# A nanobody against the helical face of phage Cro

The surface covered by this nanobody was a largely helical patch on the DNA-binding transcriptional regulator Cro, from an uncultured Caudovirales phage. It presented a tyrosine, several aliphatic side chains and a few charged groups. Nothing was measured at the bench: all structures and outcomes here came from computational prediction.

Target sequence: MKIAQAEAHFGNRRKLAEALGITSQAVSQWAKRGQIPEGMAYKLEVITGGALKVNPIDYIPVAQMVAEIVPQQ

Starting nanobody (VHH, 123 residues): QVQLVETGGGLVQAGGSLRLSCAASGSTSSIEDMGWFRQAPGKEREFVATIYWSDGDTYYADSVKGRFTISRDNGKNMVYLQMHSLKPEDTAIYYCAALVRRGGLPEDLGLYWGQGTQVTVSS

Predicted complex (target, then binder):
């Protein structure tokens, strides 16, 4: 999920931040990193009733699978 | 670390009803919400319903509003999806999902999935 896509859904960055209950500064840090954190992308999918969709490929599914298998070892 | 186990899937005729259950175990004190997604053959996984853990607020996909009800069991880490007026289009693997706080930062959320339970709606 892209920051620009989420901002367009809510109208602007400030409204996106308000919808998530965080600051506009926090959203700006995600823009610098180039993606919305996976947990926050999931929250956006839920609160929009599926209008925004999380794409698992954007969050490196192999790393997620490794974390499931090996994270404590 | 949270583990999720779905039960209650099966074969049901169109117009029928079914109740899915999801049991969460492990580090469950930090669960933020739990809910259900589904994936039909050849389609993307899609949101179905979620319930927020602190206040019980619920969210539904438009395709299931009025037919499905999500609830939780107070005192247990159980979430239920009551499905009514089932249609062949509801045929899918239903996955339980949990969003869990893992640290002090708002973006440090763990997303956990169950293995899925098959729901098949015949005409």
């Amino acid at each position: 999920m892209k920051i620009a896509q989420a901002e367009a859904h809510f109208g602007n960055r400030r409204k996106l931040a308000e919808a998530l209950g965080i600051t506009s500064q926090a959203v700006s840090q995600w823009a610098k990193r180039g993606q919305i954190p996976e947990g926050m992308a999931y929250k956006l999918e839920v609160i929009t009733g599926g209008a925004l969709k999380v794409n698992p490929i954007d969050y490196i599914p192999v790393a997620q699978m490794v974390a499931e298998i090996v994270p404590q070892q | 670390q949270v583990q999720l186990v779905e039960t209650g899937g099966g074969l049901v005729q169109a117009g029928g009803s079914l109740r899915l259950s999801c049991a969460a175990s492990g580090s469950t004190s930090s669960i933020e919400d739990m809910g259900w997604f589904r994936q039909a053959p050849g389609k993307e996984r899609e949101f179905v319903a979620t319930i927020y853990w602190s206040d019980g607020d619920t969210y539904y996909a438009d395709s299931v509003k009025g037919r499905f009800t999500i609830s939780r069991d107070n005192g247990k880490n159980m979430v239920y999806l009551q499905m009514h007026s089932l249609k062949p289009e509801d045929t899918a693997i239903y996955y339980c999902a949990a969003l869990v706080r893992r640290g002090g930062l708002p973006e440090d959320l763990g997303l956990y999935w169950g293995q899925g339970t098959q729901v098949t709606v015949s005409s």

Numbering runs sequentially along each chain, without an antibody scheme. At the start, the binder's CDR3 lay over target P37, G39, Y42 and K43, and its CDR2 met target V46 and I47. Framework F37 and F47 covered target Y42, E45, V46 and G49, while CDR1 supplied a salt bridge to target K43. Each trial made a change to the parent sequence, meaning the best design up to that point, and was compared with it.

## CDR2 at target V46 and I47

Trial 1 made the change Y59I in CDR2, where the tyrosine had rested against target V46 and I47. When it was introduced, predicted binding improved, and the variant became the parent sequence. The isoleucine touched only V46. A compact aliphatic group may have suited this nonpolar spot better than a large ring with a hydroxyl.

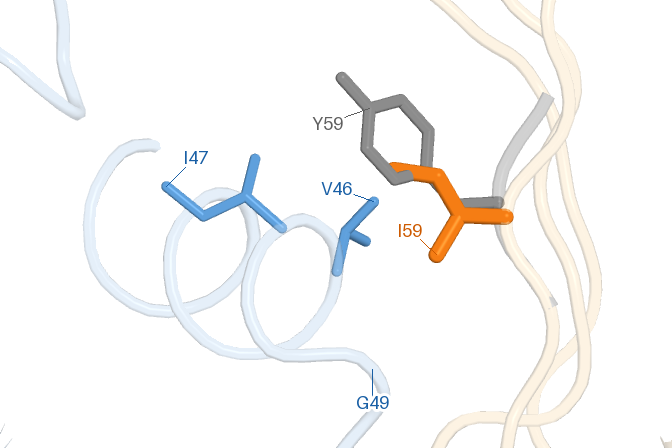
Y59I beside target V46, I47 and G49, with the old side chain in gray, the new one in orange and target residues in blue. These views use one predicted model apiece and draw its polar contacts as dashes; the discussion ignores those that don't recur across predictions.

The T50R variant of trial 2 replaced a CDR2 threonine that lay against target V46. It was predicted to be a far weaker binder, and no reliable complex emerged. A long, positively charged arginine probably fitted poorly against the valine, with target K43 also nearby.

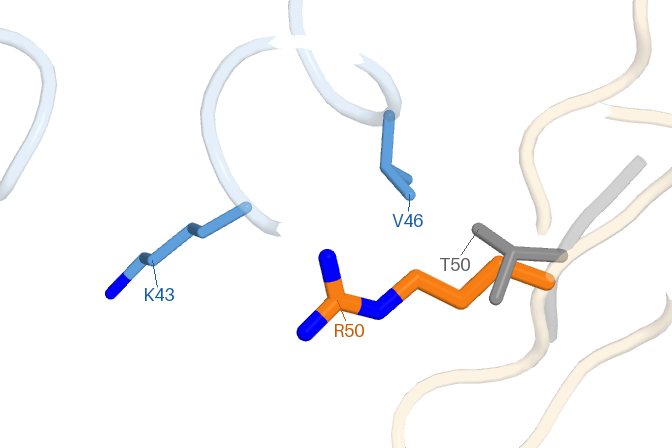
T50R with target K43 and V46.

## CDR1

Trial 3 tested S29F, at a CDR1 serine with no lasting contact to the target. For this variant, modelled binding deteriorated sharply, and its placement became uncertain. The contacts did not explain the loss, although a bulky ring could have altered the loop's shape.

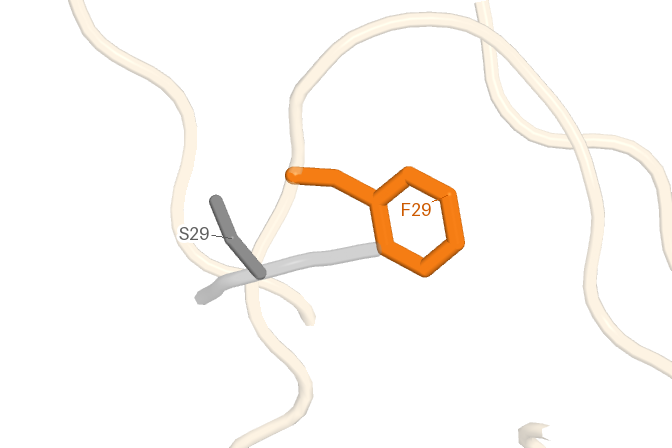
S29F laid onto the earlier design's pose, with no target residue close enough to be drawn.

In trial 4, E32Y replaced the glutamate that formed the salt bridge with target K43. With this change in the parent sequence, computed binding declined steeply. No dependable binding mode was found. Tyrosine lacks the negative charge needed to pair with lysine, which was a likely cause.

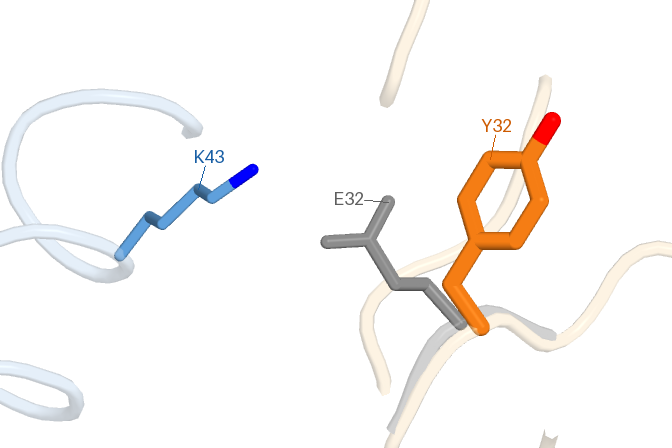
E32Y laid onto the earlier design's pose, beside target K43.

## Position 59 and the CDR3 contacts

Trial 5 built I59A, shortening the side chain that touched target V46. The variant was predicted to be the weaker binder, and it had no well-defined position on the target. Alanine was presumably too short to cover the nonpolar surface that both tyrosine and isoleucine had reached.

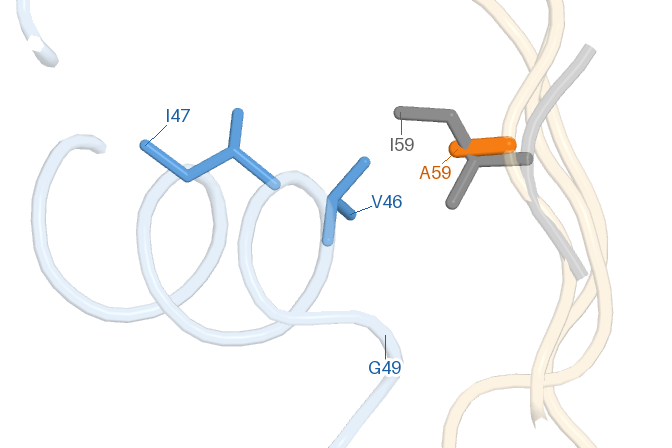
I59A near target V46, I47 and G49.

Trial 6 introduced P106V in CDR3, where the parent sequence's proline sat against I22 in a target loop. Predicted binding deteriorated greatly, and the complex could not be placed with confidence. Valine is also small and nonpolar, so the loss suggested a role for proline's ring in restraining the backbone.

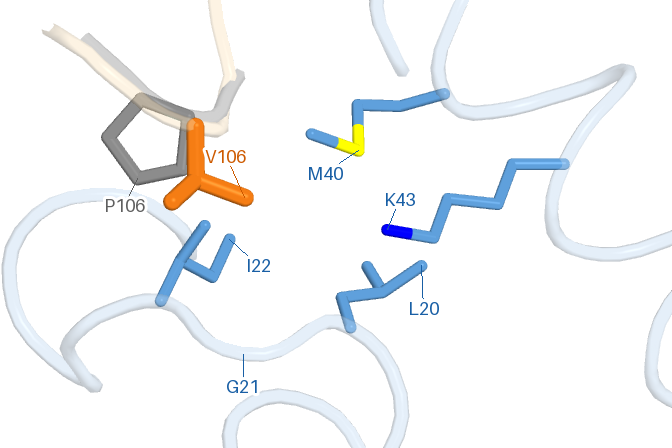
P106V with target L20, G21, I22, M40 and K43.

The change in trial 7 was L111H, at a CDR3 leucine in contact with target E38 and Y42. When histidine was introduced, modelled binding fell heavily. The prediction gave no trustworthy arrangement of the two proteins. A polar imidazole was probably a poor substitute for an aliphatic group against the tyrosine ring.

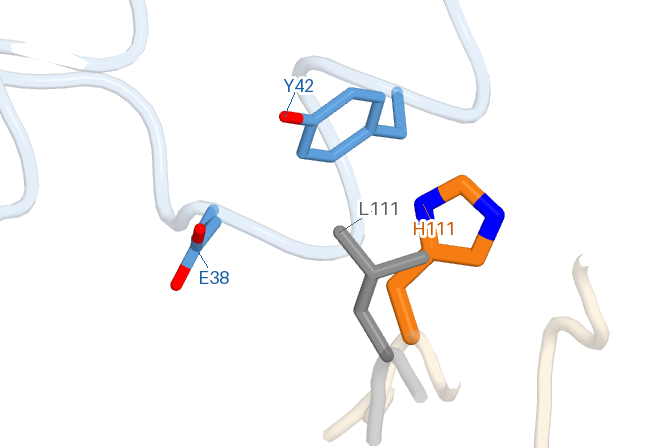
L111H beside target E38 and Y42.

## Position 52 at the rim

Trial 8 made Y52F, removing the hydroxyl from a CDR2 ring that only grazed target V46 and I47. This variant was the stronger binder in the prediction, and the parent sequence now carried Y59I/Y52F. The phenylalanine's contact was just as light. Elsewhere, binder I59 moved from target V46 to I47, and binder L109 gained contact with target K43. The benefit may therefore have come from a small resettling of the interface.

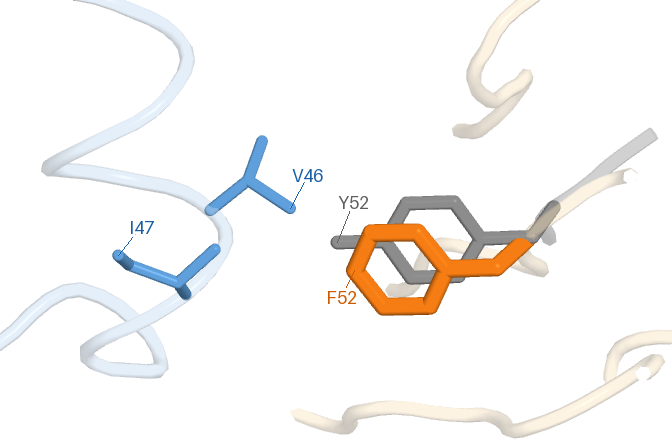
Y52F next to target V46 and I47.

## CDR3 across target I22 and E38 to K43

Trial 9 tested P106L, again at the proline lying on target I22. Expected binding deteriorated severely. Despite its longer reach, the leucine made no persistent contact with the target. As with valine, the loop may have lost a shape that proline supported.

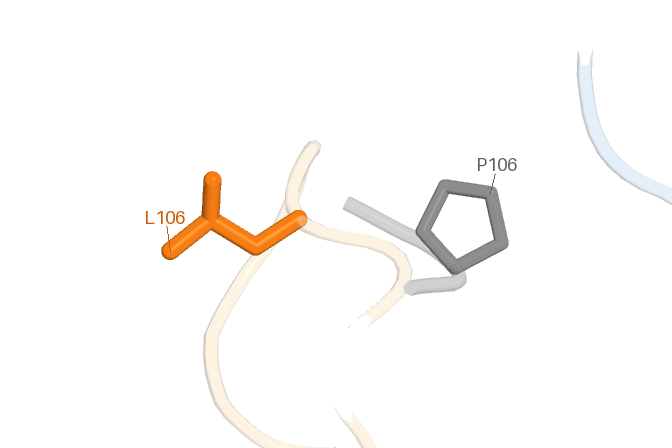
P106L with the old binder laid onto the new pose and no target residue close enough to be drawn.

In trial 10, P106Y put an aromatic ring at the same contact with target I22. When it was introduced, predicted binding declined by a wide margin. The tyrosine merely brushed target I22 and M40. Branched and aromatic replacements alike had fared badly, which pointed to proline's geometry mattering more than side-chain bulk.

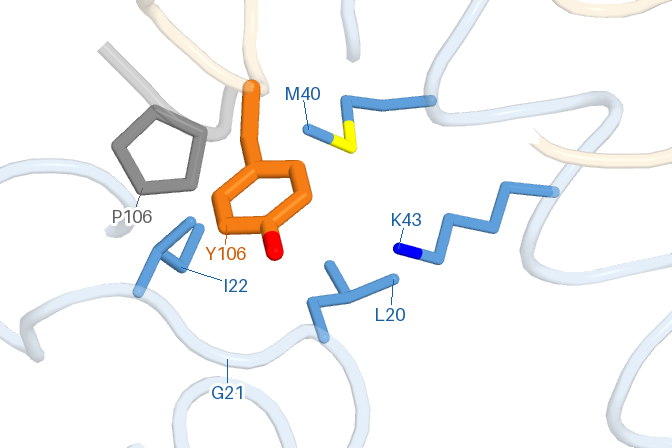
P106Y with target L20, G21, I22, M40 and K43.

The L99K variant of trial 11 altered a CDR3 leucine that lay over target G39 and K43. It was computed to be much the weaker binder, with no credible docked structure. The change probably brought like charges together at K43 while removing nonpolar cover from the helix.

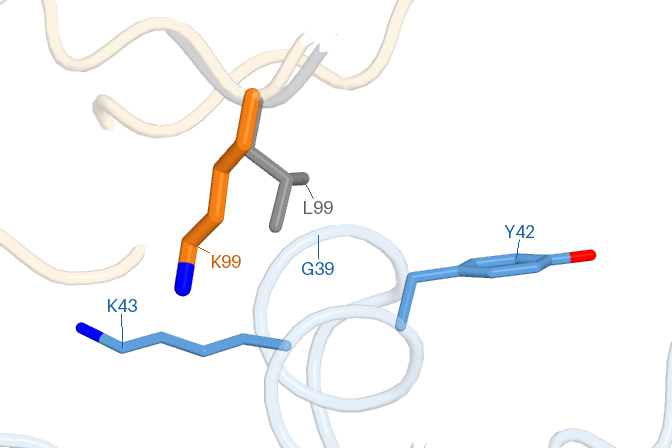
L99K laid onto the earlier design's pose, with target G39, Y42 and K43.

Trial 12 made E107M, at a CDR3 glutamate resting against target M40. For this variant, modelled binding deteriorated substantially, and its orientation was unresolved. Methionine might seem a natural partner for another methionine, and the contacts gave no clear reason for the loss.

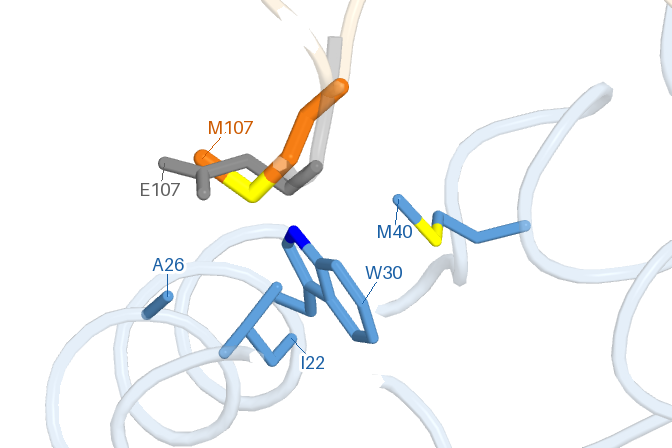
E107M near target I22, A26, W30 and M40.

Trial 13 tried E107V at the same glutamate beside target M40. With valine in the parent sequence, predicted binding declined, though less than with methionine. The valine touched both target I22 and M40, but binder L109 lost its contact with target K43. Since neither nonpolar replacement matched glutamate, its charge or polarity may have helped position the loop, even without an observed salt bridge in the model.

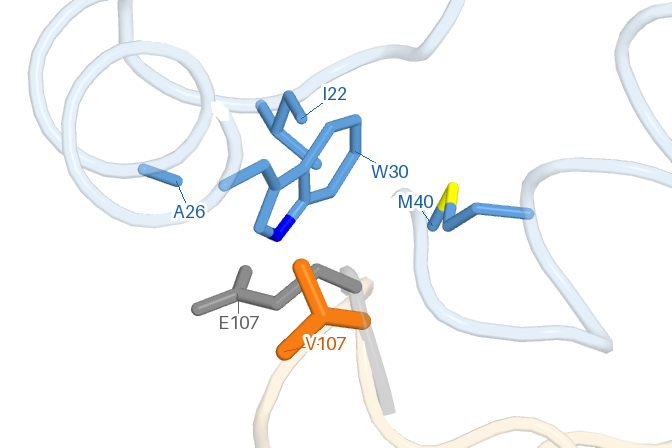
E107V near target I22, A26, W30 and M40.

Trial 14 built L109R, replacing a CDR3 leucine nestled against target G39, M40 and K43. The variant was predicted to be a far weaker binder and found no settled position. Arginine would have placed a bulky positive group in a mostly nonpolar niche next to a lysine, a plausible source of the loss.

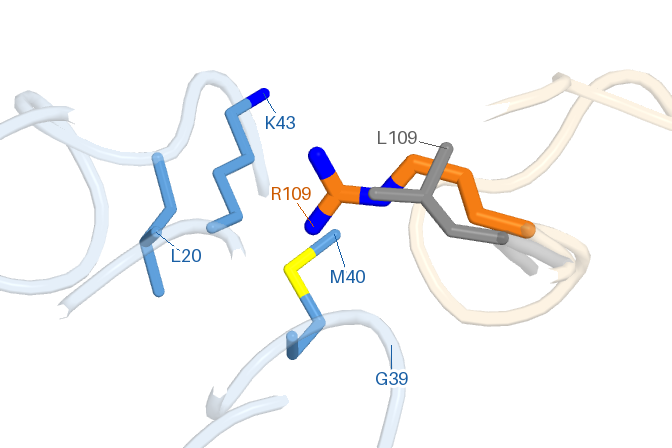
L109R laid onto the earlier design's pose, with target L20, G39, M40 and K43.

In trial 15, L99Q placed a neutral amide where leucine covered target G39 and K43. Computed binding deteriorated sharply, and no reliable complex formed in the model. Charge repulsion could not explain this result. Taken with L99K, it suggested that the site needed leucine's nonpolar surface.

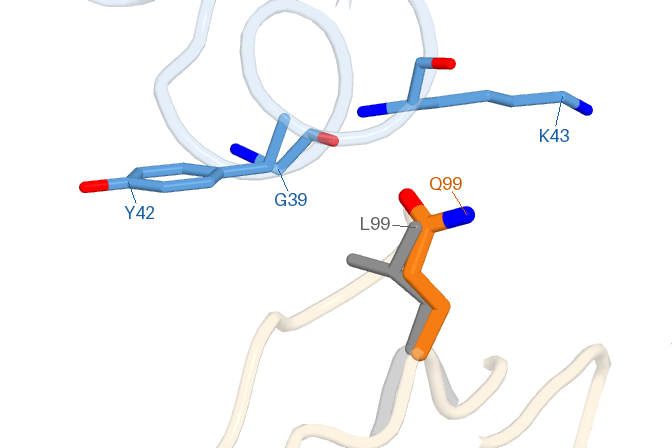
L99Q laid onto the earlier design's pose, with target G39, Y42 and K43.

Trial 16 made L111I, exchanging the leucine against target E38 and Y42 for its isomer. When it was introduced, predicted binding improved, and the change joined the parent sequence. Isoleucine kept both partners, while binder L99 regained the contact with target Y42 seen in the starting design. Unlike histidine, it preserved the aliphatic character, and branching nearer the backbone may have let the side chains fit more closely around the tyrosine.

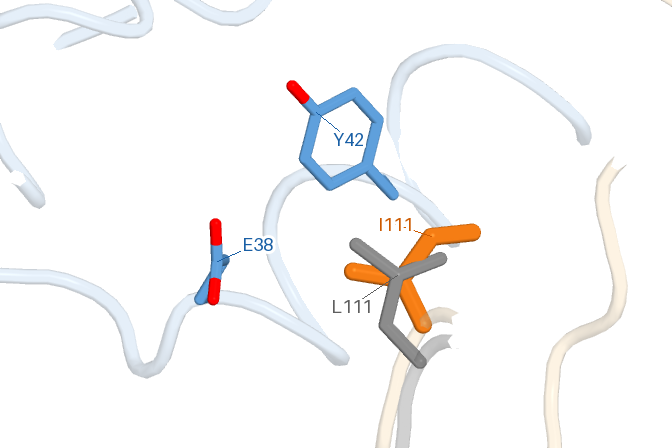
L111I beside target E38 and Y42.

## CDR1 and CDR2 along target K43 to I47

The E32N variant of trial 17 replaced the glutamate paired with target K43 by a shorter, neutral amide. It was modelled as a much weaker binder. The asparagine held no steady contact with the target. Together with E32Y, this suggested that hydrogen-bonding ability alone could not stand in for the charge pair.

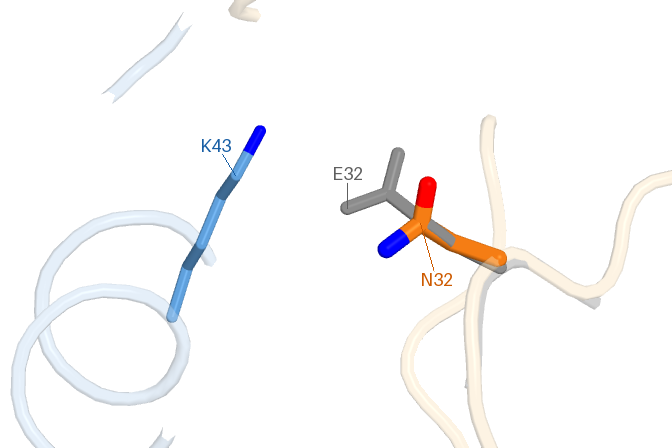
E32N near target K43.

Trial 18 tested F52Q, at the ring that lightly touched target V46 and I47. Predicted binding persisted essentially unchanged, and the parent sequence kept its phenylalanine. Glutamine made no lasting contact, and the salt bridge to target K43 passed from binder E32 to D33. The ring thus seemed dispensable, perhaps because its contact was marginal and the lysine still had an acidic partner.

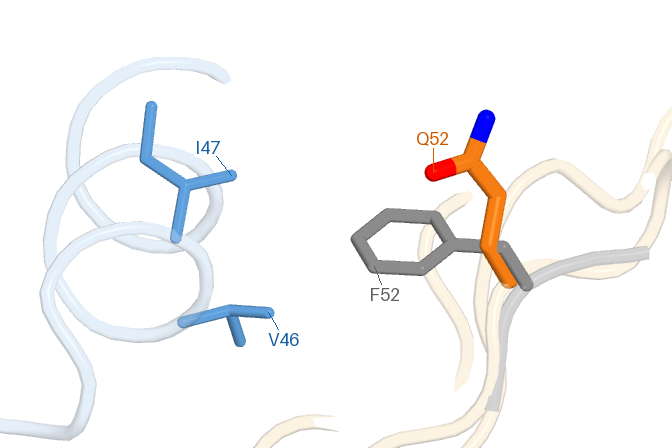
F52Q next to target V46 and I47.

## The assembled interface

The best design carried Y52F/Y59I/L111I. It was predicted to bind far better than the starting nanobody, and its interface was modelled with confidence.

Final sequence: QVQLVETGGGLVQAGGSLRLSCAASGSTSSIEDMGWFRQAPGKEREFVATIFWSDGDTIYADSVKGRFTISRDNGKNMVYLQMHSLKPEDTAIYYCAALVRRGGLPEDLGIYWGQGTQVTVSS

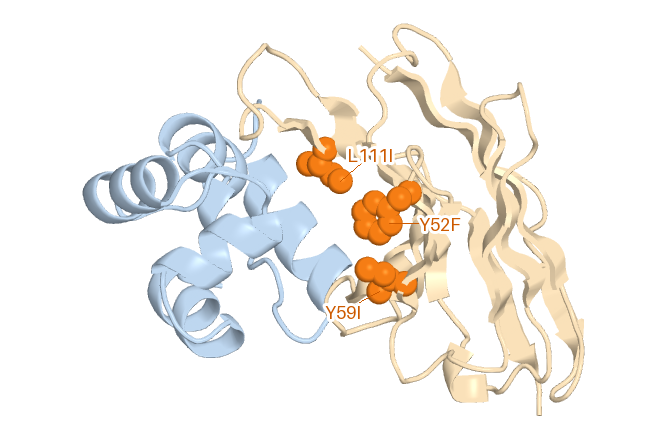
The whole final complex, with the target in pale blue, the binder in pale orange and side chains that differ from the start as orange spheres.

## What this target wants from a binder

The predictions favored aliphatic cover along the target's helix. Binder L99 lay on target G39, Y42 and K43, L109 on G39, M40 and K43, and I111 on E38 and Y42. Isoleucine was preferred to leucine at 111, and every polar or basic replacement tried at these positions caused a large predicted loss. Framework aromatics completed the cover, though none was varied. Binder F37 met target Y42, E45 and V46, and W113 met Y42. Binder F47 lay on target E45, V46, G49 and G50, with a backbone hydrogen bond to E45.

At target V46 and I47, the models favored modest side chains: threonine over arginine at binder position 50, and isoleucine over tyrosine or alanine at 59. Position 52 was more permissive, with phenylalanine ahead of tyrosine and about level with glutamine.

The predictions also favored an acidic partner for target K43, supplied by binder E32, and positive charges introduced nearby fared badly. Binder P106 against target I22 and E107 against target M40 were best left alone, as was S29 outside the interface. Adding hydrophobic side chains at these positions lowered predicted binding, while all the gains came from conservative or moderate reshaping of residues that were already largely nonpolar.